# Design review: an antibody Fv against self-protective colicin-like immunity from Amycolatopsis

The target is self-protective colicin-like immunity, from Amycolatopsis: MAPGLAEQVELIRRLVAGDLGPEEFAGRWLAARRRALEAGERVPLPLERLLDEVFFAVEDYVPQPELRDPGELSGPQLVERVRAVAGRVEEYVRHVSPGGDRGGAEAPSA
The starting antibody, heavy chain then light chain, each numbered sequentially from its first residue: VH: EVQLVESGGGLVQPDGSLRLSCAVSGYTYYDYDNMNWIRQTPGKGLEWVASVKHTGRTHYNPSVKGRITISRDGSKNTFYLQMNSLRAEDTAVYYCAKGGRDSFILAFDVWGQGTLVTVSS VL: DIQLTQSPSSLSASVGDRVTITCRASKSVNLFGQDLLNWYQQKPGRAPKLLIYAASNLQSGVPSRFSGSGSGTDFTLTISSLQPEDFATYYCQQGSFKVTTFGQGTKVEIK

Co-folded model of the target and the binder:
């Protein structure tokens, strides 16, 4: 797994585990995503769509309650949104891992 | 190439209404973009008016709150600015603009050529 | 709202000159560790063109004589050697809140 992509996945794991706070997650995750995009890392479409869900949640996250509009996310709501995606990210990574023994969803295109 | 083309500008009376359209073409990843309207007057320079995010979330300049609505169609290829209760200070060239690849950094990397709205006194 | 004040409002310069334009924000434009301050060039009768995003990143296709610097509330656009095509109005813009704002502009004219 490419370095920036691996870092994005690892940060998701830490947030869900409670080892990383939501505001620190947002900053570090966005930085990892930007590095991946600038490095030209290829992301398979199924995984790209899952990571985009995380990106859109971070985009809607407003740490200060007094600045938050209806529909924008608190820290706990960001964690909940990312947790909802995290299981699907882990399932994808396990099934397409080079060392995996299980059958996985294979992208129909190269 | 992404191209943006505004239409719907024209002359309108005070307290009138007008709907501007922004047609988007050539875009491959528009689901990730924030679409925006920015207006410009000779005396006031550039003023952001409204945005709609890929999620459908909207934001408005306080100066236009309650009078202006940004929206997108179901195909996501056309965006609108509905303008009501128009005032003389709404006279401007209106640009449609999109955010860059990193939609978190709201930087407007593609602009249309603008459409003129004139609110006659 | 974050207000952006540019200095100077206008300047006259010759081809080859080093030009600096400043943008001061009424409060920090840093969000999640990034300074969300952008710079645009606009020529008469044309739409603005993005030059610099996130304080210091050069937009693709923009000549390397343009650079951005600064952090927090104080930012600078520099043109290292002014060219004839650089006579234009320059705007800063912040994107760190729900409401984005532009500076009032700095007009760069030929001396």
């Amino acid at each position: 797994m490419a370095p920036g992509l691996a870092e994005q996945v690892e940060l998701i794991r830490r947030l869900v585990a409670g080892d990383l706070g939501p505001e620190e997650f947002a900053g570090r995750w966005l930085a990892a995503r930007r590095r991946a995009l600038e490095a030209g890392e290829r992301v398979p479409l199924p995984l790209e769509r899952l990571l985009d869900e995380v990106f859109f949640a971070v985009e809607d996250y407003v740490p200060q309650p007094e600045l938050r509009d209806p529909g924008e996310l608190s820290g706990p709501q960001l964690v909940e949104r990312v947790r909802a995606v995290a299981g699907r990210v882990e399932e994808y990574v396990r099934h397409v891992s080079p060392g995996g023994d299980r059958g996985g969803a294979e992208a129909p295109s190269a | 190439e992404v191209q943006l083309v505004e239409s719907g500008g024209g002359l309108v009376q005070p307290d009138g209404s007008l709907r501007l359209s922004c047609a988007v073409s050539g875009y491959t990843y528009y689901d990730y973009d924030n679409m925006n309207w920015i207006r410009q007057t000779p005396g006031k320079g550039l003023e952001w008016v409204a945005s709609v995010k890929h999620t459908g979330r909207t934001h408005y300049n306080p100066s236009v709150k309650g009078r202006i609505t940004i929206s997108r169609d179901g195909s996501k290829n056309t965006f609108y600015l509905q303008m009501n209760s128009l005032r003389a200070e709404d006279t401007a060239v209106y640009y449609c603009a999109k955010g860059g690849r990193d939609s978190f950094i709201l930087a407007f990397d593609v602009w249309g050529q603008g459409t003129l709205v004139t609110v006659s006194s | 709202d974050i207000q952006l004040t540019q200095s100077p409002s206008s300047l006259s310069a010759s081809v080859g000159d080093r030009v600096t334009i400043t943008c001061r924000a009424s409060k920090s434009v840093n969000l999640f560790g990034q300074d969300l301050l952008n710079w645009y060039q606009q020529k008469p009768g044309r739409a603005p063109k993005l030059l610099i995003y996130a304080a210091s990143n050069l937009q693709s296709g923009v000549p390397s004589r343009f650079s951005g610097s600064g952090s927090g509330t104080d930012f600078t656009l520099t043109i290292s050697s002014l060219q004839p095509e650089d006579f234009a109005t320059y705007y800063c813009q912040q994107g760190s809140f729900k409401v984005t704002t532009f500076g009032q502009g700095t007009k760069v004219e030929i001396k």
Both the structures and the effects of every sequence change were computed with a structure prediction model, not measured.

1. The mutant carried heavy-chain Tyr32 to Leu and His59 to Asp, with light-chain Ala54 to Gly and Lys98 to Glu. Predicted affinity class for this set: compromised, so the parent sequence stayed as it was. In the parent sequence, heavy-chain Tyr32 hydrogen-bonded to and packed against target Asp52, and light-chain Lys98 formed a salt bridge with target Asp69 and hydrogen-bonded to the backbone of target Leu67. His59 only grazed target Glu72, and Ala54 had no steady contact. The mutant could not be placed reliably, so its new contacts are unknown. An acid at light-chain 98 would probably have repelled Asp69, though four mutations came together.

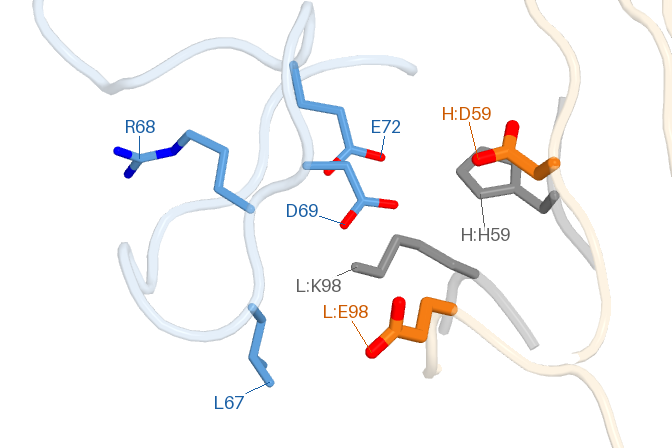
Light-chain Lys98 to Glu and heavy-chain His59 to Asp, laid onto the earlier design's pose beside target Leu67, Arg68, Asp69 and Glu72, with old side chains gray, new ones orange and target residues blue. Dashes in these pictures mark polar contacts in a single prediction; the description keeps to bonds found in a majority of the models.

2. Next came heavy-chain Arg57 to Tyr, Arg101 to Tyr and Phe104 to Tyr, with light-chain Lys98 to Asp. The predicted affinity of this mutant, set against the parent sequence, came out far behind, and none of the mutations was kept. Arg57 had lightly touched target Asp60 and Gly71, and Arg101 had lightly touched target Leu37. Phe104 packed against target Leu30, while light-chain Lys98 held Asp69 and Leu67 as before. Again the model gave no dependable placement. The set removed three positive charges from a binder facing several target acids, which likely hurt, but the shares cannot be separated.

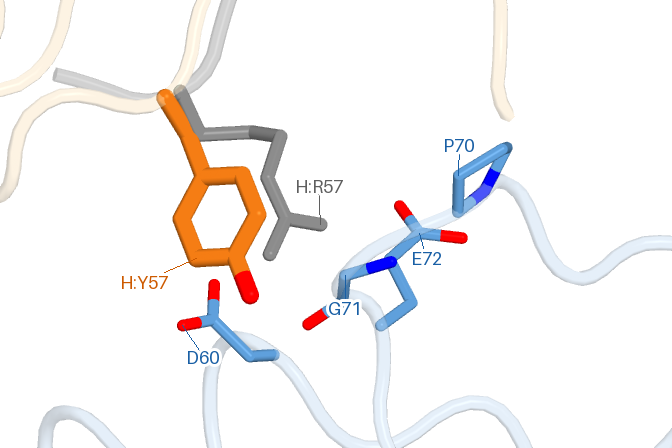
Heavy-chain Arg57 to Tyr, laid onto the earlier design's pose beside target Asp60, Pro70, Gly71 and Glu72.

3. This mutant combined four heavy-chain mutations: Tyr32 to Arg, Asn34 to Arg, Gly100 to Leu and Phe104 to Val. Predicted affinity for the target after these changes: improved, and all four entered the parent sequence. Arg32 replaced tyrosine's hydrogen bond with salt bridges to target Glu48 and Asp52, and also packed against Phe56, despite lying near the like charge of target Arg33. Asn34 had only brushed target Glu59; Arg34 formed a salt bridge with it. Val104 kept Leu30 and added Glu59, while Leu100 lightly touched target Arg34. Heavy-chain Lys53 now paired with target Asp60. The new positive charges facing acids probably helped, although the set was not split.

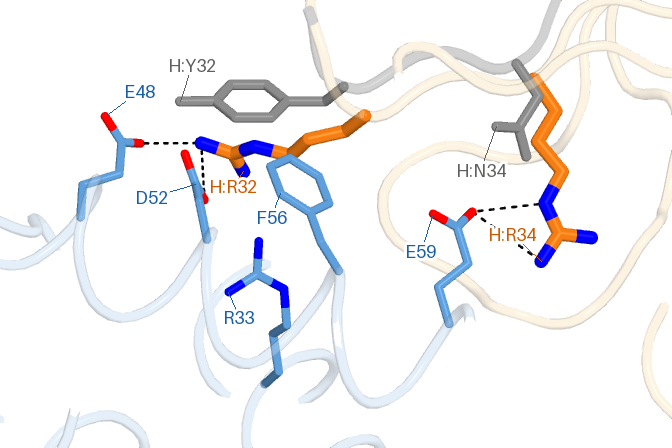
Heavy-chain Tyr32 to Arg and Asn34 to Arg, with target Arg33, Glu48, Asp52, Phe56 and Glu59.

4. Two light-chain mutations followed, Phe32 to Lys and Phe97 to Leu. For this mutant, the prediction was binding weaker than the parent sequence's, and neither mutation was retained. Phe32 had packed against target Glu23, Ala26, Gly27, Tyr61 and Pro63. Lys32 kept only Tyr61 and Pro63, while hydrogen-bonding to the backbones of target Val58 and Tyr61. Leu97 gained packing against target Glu59, where Phe97 had no steady contact. The loss of a broad aromatic surface at light-chain 32 may have outweighed the new hydrogen bonds.

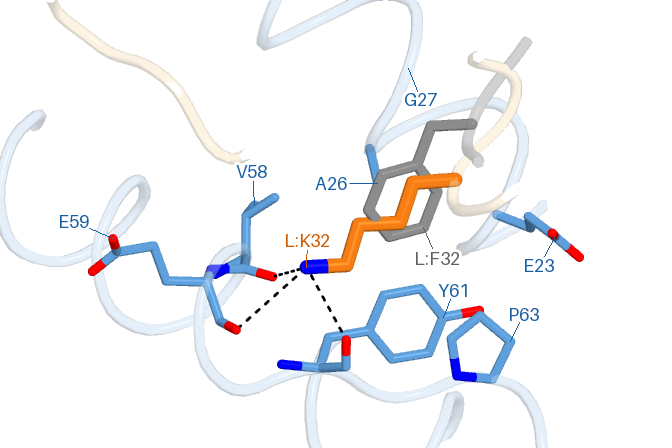
Light-chain Phe32 to Lys, with target Glu23, Ala26, Gly27, Val58, Glu59, Tyr61 and Pro63.

5. The next mutant held heavy-chain Asp31 to Ile, Arg34 to Lys and Val104 to Ala, with light-chain Tyr53 to Arg. The predicted affinity conferred by this set trailed that of the parent sequence, which was left unchanged. Lys34 preserved the salt bridge with target Glu59, and position 31 merely grazed target Phe56 before and after. Val104 had packed against Leu30 and Glu59; Ala104 only skimmed Leu30 and Phe55. Light-chain Arg53 gained a salt bridge with target Glu38 but sat close to target Arg34. The smaller side chain at heavy-chain 104 probably buried less nonpolar surface, one possible cause among four mutations.

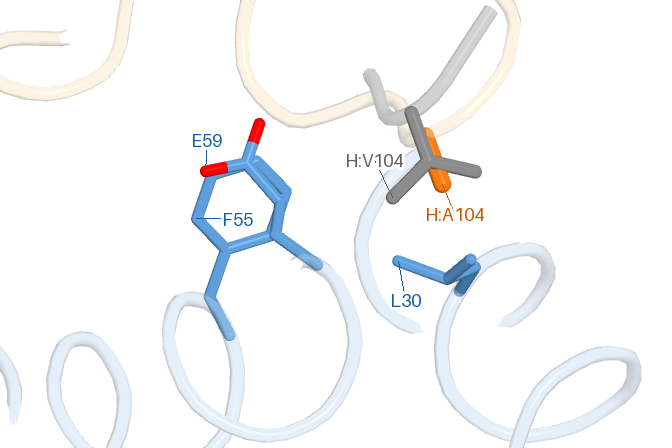
Heavy-chain Val104 to Ala, with target Leu30, Phe55 and Glu59.

6. Two heavy-chain mutations were tried together, Tyr29 to Gly and Asp31 to Trp. Predicted affinity class for the pair: improved, and both joined the parent sequence. Neither Gly29 nor Trp31 made a steady contact with the target. The visible change was at their neighbor, heavy-chain Tyr30, which now hydrogen-bonded to target Asp52 and packed against Phe56. Against that, heavy-chain Asp102 came close to the like charge of Asp52. The gain was possibly indirect, through Tyr30, but the contacts do not show which mutation mattered.

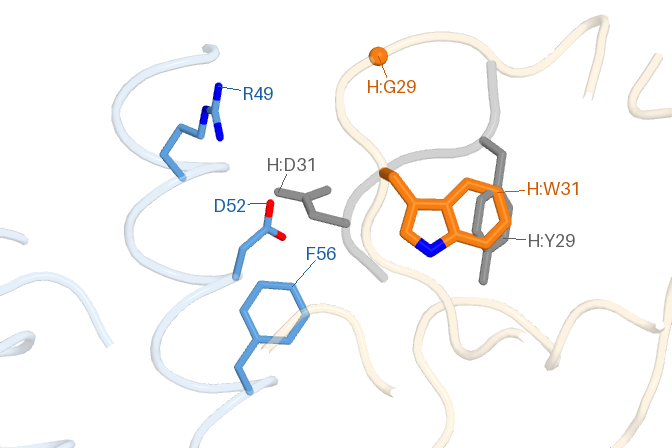
Heavy-chain Asp31 to Trp and Tyr29 to Gly, with target Arg49, Asp52 and Phe56.

7. This mutant had heavy-chain Tyr30 to Thr, Arg32 to Lys and Asp102 to Glu, with light-chain Tyr53 to Arg. Its predicted affinity, set against the parent sequence, came out behind, and the parent sequence stood. Thr30 lost both the hydrogen bond to Asp52 and the packing on Phe56. Lys32 kept its predecessor's salt bridges with Glu48 and Asp52. Asp102 had paired with target Arg33, but Glu102 merely brushed its surroundings. Light-chain Arg53 exchanged a hydrogen bond to Glu38 for a salt bridge, again near target Arg34. Glutamate's extra length may have suited position 102 poorly, since its charge was unchanged.

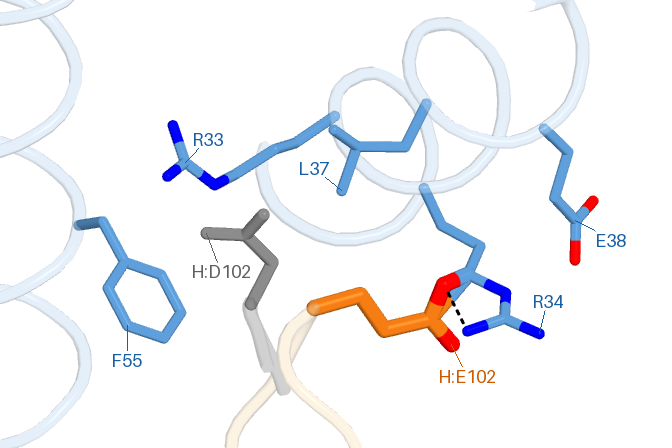
Heavy-chain Asp102 to Glu, with target Arg33, Arg34, Leu37, Glu38 and Phe55.

8. Heavy-chain Arg57 to Ile was paired with light-chain Phe32 to Leu. Predicted affinity for the target after both changes: reduced, and neither was carried forward. Arg57 had made a salt bridge with target Asp60 and hydrogen bonds to the backbones of Pro70 and Gly71; Ile57 only grazed Asp60 and Gly71. Leu32 stayed on target Glu23 and Ala26 but gave up Tyr61 and Pro63. Isoleucine cannot replace arginine's charge, a likely contributor alongside the smaller light-chain contact.

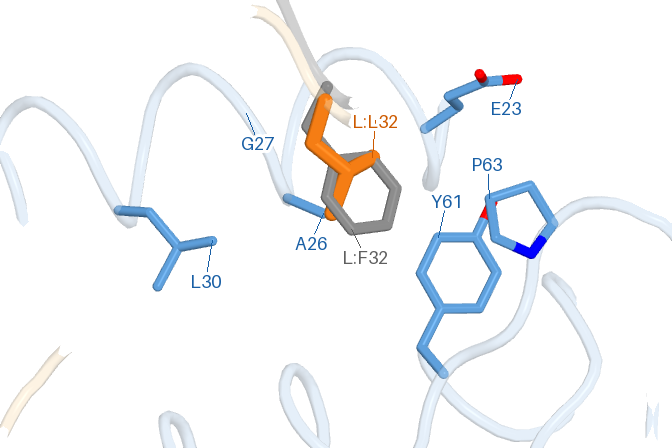
Light-chain Phe32 to Leu, with target Glu23, Ala26, Gly27, Leu30, Tyr61 and Pro63.

9. The mutations here were heavy-chain Tyr30 to Phe, Arg34 to His and Val104 to Phe, plus light-chain Leu36 to Val. Binding was predicted to be far weaker than the parent sequence's, and all four were dropped. Phe30 lost its steady contacts with Asp52 and Phe56. His34 had a hydrogen bond to target Glu59 in place of a salt bridge. Phe104 kept Leu30 but lost packing on target Val58 and Glu59. Light-chain position 36 touched nothing steadily either way. Phenylalanine's lack of a hydroxyl probably cost the Asp52 hydrogen bond, only one of several losses.

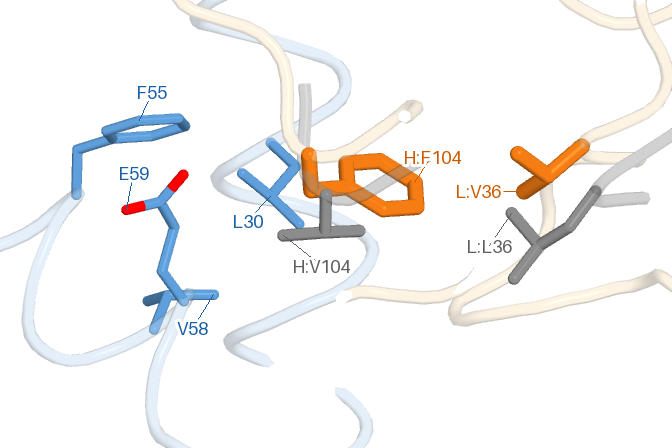
Heavy-chain Val104 to Phe and light-chain Leu36 to Val, with target Leu30, Phe55, Val58 and Glu59.

10. Heavy-chain His54 to Leu and Asp102 to Val were combined. The predicted affinity conferred by the pair trailed that of the parent sequence by a wide margin, so the parent sequence remained. Leu54 still packed against target Phe56, as His54 had. Val102 packed against target Arg34 but lost Asp102's salt bridge with Arg33 and its backbone hydrogen bond to Arg34. A neutral side chain cannot pair with Arg33, which likely contributed, though position 54 changed too.

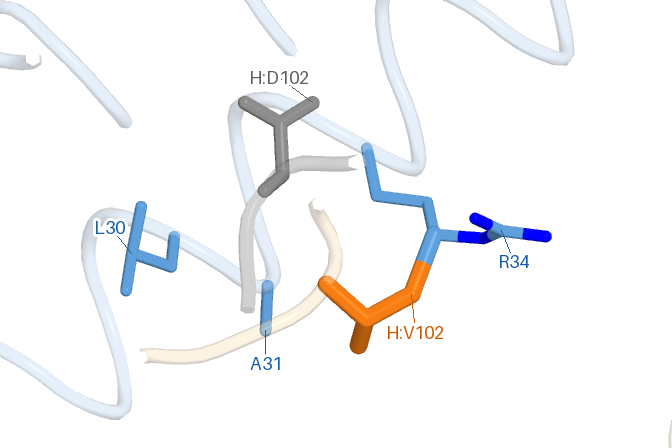
Heavy-chain Asp102 to Val, with the old binder laid onto the new pose beside target Leu30, Ala31 and Arg34.

11. Heavy-chain Asp102 to Leu was tried with light-chain Lys98 to Thr. Predicted affinity class for the pair: compromised, leaving the parent sequence in place. Leu102 kept the backbone hydrogen bond to target Arg34 and packed against Phe55, but its salt bridge with Arg33 was gone. Lys98 had bridged target Asp69 and Glu72 and hydrogen-bonded to the backbone of Leu67; Thr98 only brushed Glu72. Both mutations removed a charge that faced an opposite one, the probable reason for the drop.

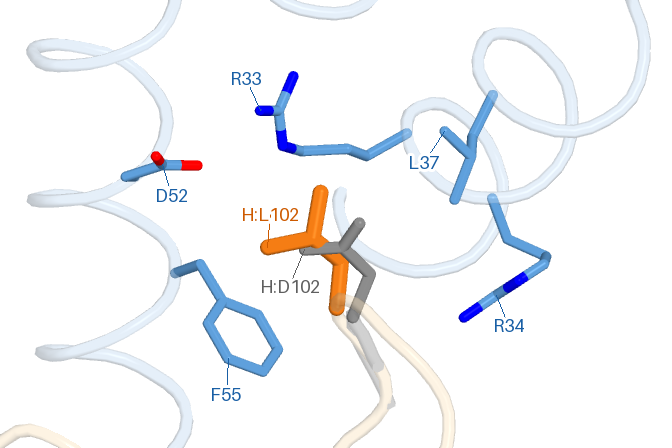
Heavy-chain Asp102 to Leu, with target Arg33, Arg34, Leu37, Asp52 and Phe55.

12. This mutant joined heavy-chain Arg57 to Lys and Ile105 to Gly with light-chain Asn30 to Lys. Its predicted affinity, set against the parent sequence, came out ahead, and all three mutations were adopted. Lys57 kept the positive charge but lost Arg57's steady contacts, barely reaching target Gly71. Neither heavy-chain 105 nor light-chain 30 touched the target steadily before or after, and heavy-chain Arg32 lost its salt bridge with Glu48. The contacts do not explain this gain.

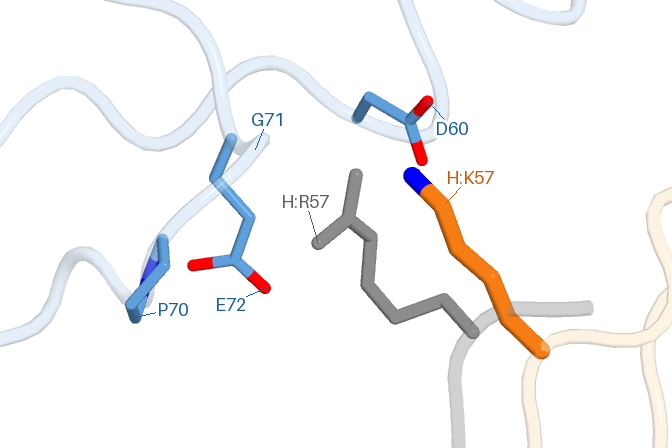
Heavy-chain Arg57 to Lys, with target Asp60, Pro70, Gly71 and Glu72.

13. Two heavy-chain mutations came next, His59 to Ser and Gly99 to Asn. Predicted affinity for the target after both: improved, and they became part of the parent sequence. Neither position had a steady target contact in either form. Elsewhere, heavy-chain Arg32 regained packing on Asp52, and Asp102 and Val104 both packed against target Phe55. Any benefit was probably indirect, and nothing shows which mutation supplied it.

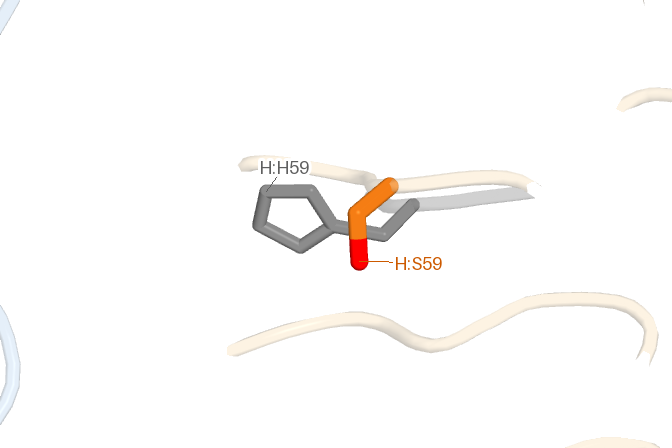
Heavy-chain His59 to Ser, with no target residue close enough to be drawn.

14. The mutant held heavy-chain Tyr30 to Phe and Arg101 to His, with light-chain Phe32 to Leu and Tyr53 to Thr. Binding was predicted to be weaker than the parent sequence's, and the parent sequence was kept. Tyr30 had packed against target Arg49, Asp52 and Phe56 and hydrogen-bonded to Asp52; Phe30 just skimmed Phe56. His101 kept the backbone hydrogen bond to target Arg34. Leu32 retained Ala26 and Tyr61 but not Glu23 or Pro63, and Thr53 lost Tyr53's contacts with Arg34 and Glu38. Smaller side chains at the two light-chain positions likely reduced contact, alongside the loss at Tyr30.

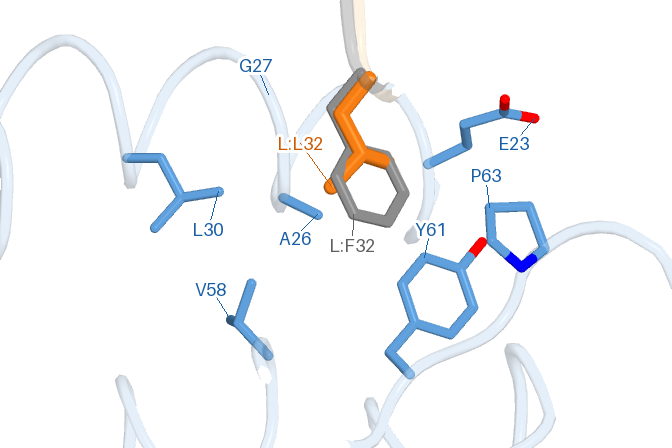
Light-chain Phe32 to Leu, with target Glu23, Ala26, Gly27, Leu30, Val58, Tyr61 and Pro63.

15. Heavy-chain Tyr30 to Ser was combined with light-chain Phe32 to Tyr. The predicted affinity conferred by the pair trailed that of the parent sequence, and neither was retained. Ser30 lost every steady contact Tyr30 had made. Light-chain Tyr32 kept all of Phe32's packing, added target Gly27 and Leu30, and hydrogen-bonded to the backbone of Tyr61. Heavy-chain Arg34, however, lost its salt bridge with Glu59. Serine's small, nonaromatic side chain was the likelier weakness, though the pair was not separated.

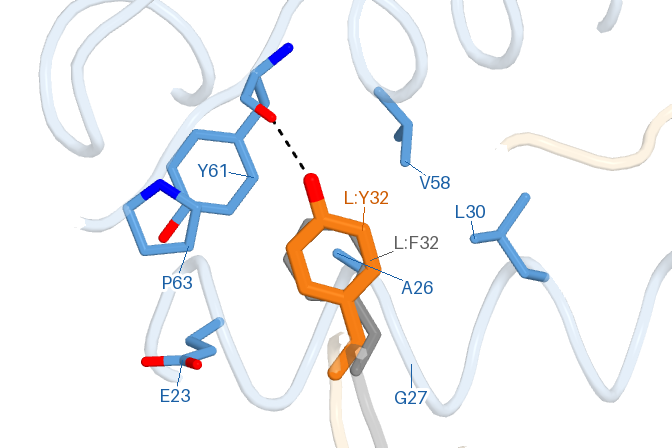
Light-chain Phe32 to Tyr, with target Glu23, Ala26, Gly27, Leu30, Val58, Tyr61 and Pro63.

The overall best was the mutant from trial 13, predicted to bind far more strongly than the starting antibody: VH: EVQLVESGGGLVQPDGSLRLSCAVSGYTGYWRDRMNWIRQTPGKGLEWVASVKHTGKTSYNPSVKGRITISRDGSKNTFYLQMNSLRAEDTAVYYCAKNLRDSVGLAFDVWGQGTLVTVSS VL: DIQLTQSPSSLSASVGDRVTITCRASKSVKLFGQDLLNWYQQKPGRAPKLLIYAASNLQSGVPSRFSGSGSGTDFTLTISSLQPEDFATYYCQQGSFKVTTFGQGTKVEIK

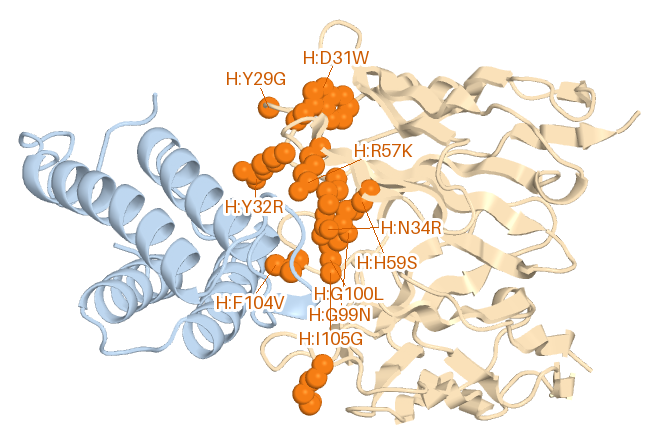
The whole final complex, with the target pale blue, the binder pale orange and the side chains that differ from the start shown as orange spheres.

What this target wants from a binder, as far as the predictions favor anything, is charge matched to its mixed surface, with aromatic packing beside it. Heavy-chain positions 32 and 34 favor arginine, facing Asp52 and Glu59; lysine kept those salt bridges but appeared only in weaker sets. Heavy-chain 30 favors tyrosine: Thr, Phe and Ser all lost its contacts with Asp52 and Phe56. Heavy-chain 102 favors aspartate, opposite Arg33, over Glu, Val or Leu. Heavy-chain 104 favors valine over the smaller Ala or larger Phe, against Leu30 and its neighbors.

On the light chain, position 32 favors phenylalanine over Lys, Leu or Tyr, although tyrosine's wider contacts leave that last comparison unexplained. Position 98 favors lysine near Asp69; Glu, Asp and Thr all fell behind. Position 53 favors tyrosine over Arg or Thr, near Glu38 and Arg34. Heavy-chain 57 seems to tolerate lysine for arginine, but not Tyr or Ile.

The predictions advise against acids beside Asp69 and against neutral replacements for the charges that face Arg33, Asp52 and Glu59. Since every trial changed several residues, these preferences are leads to test one mutation at a time.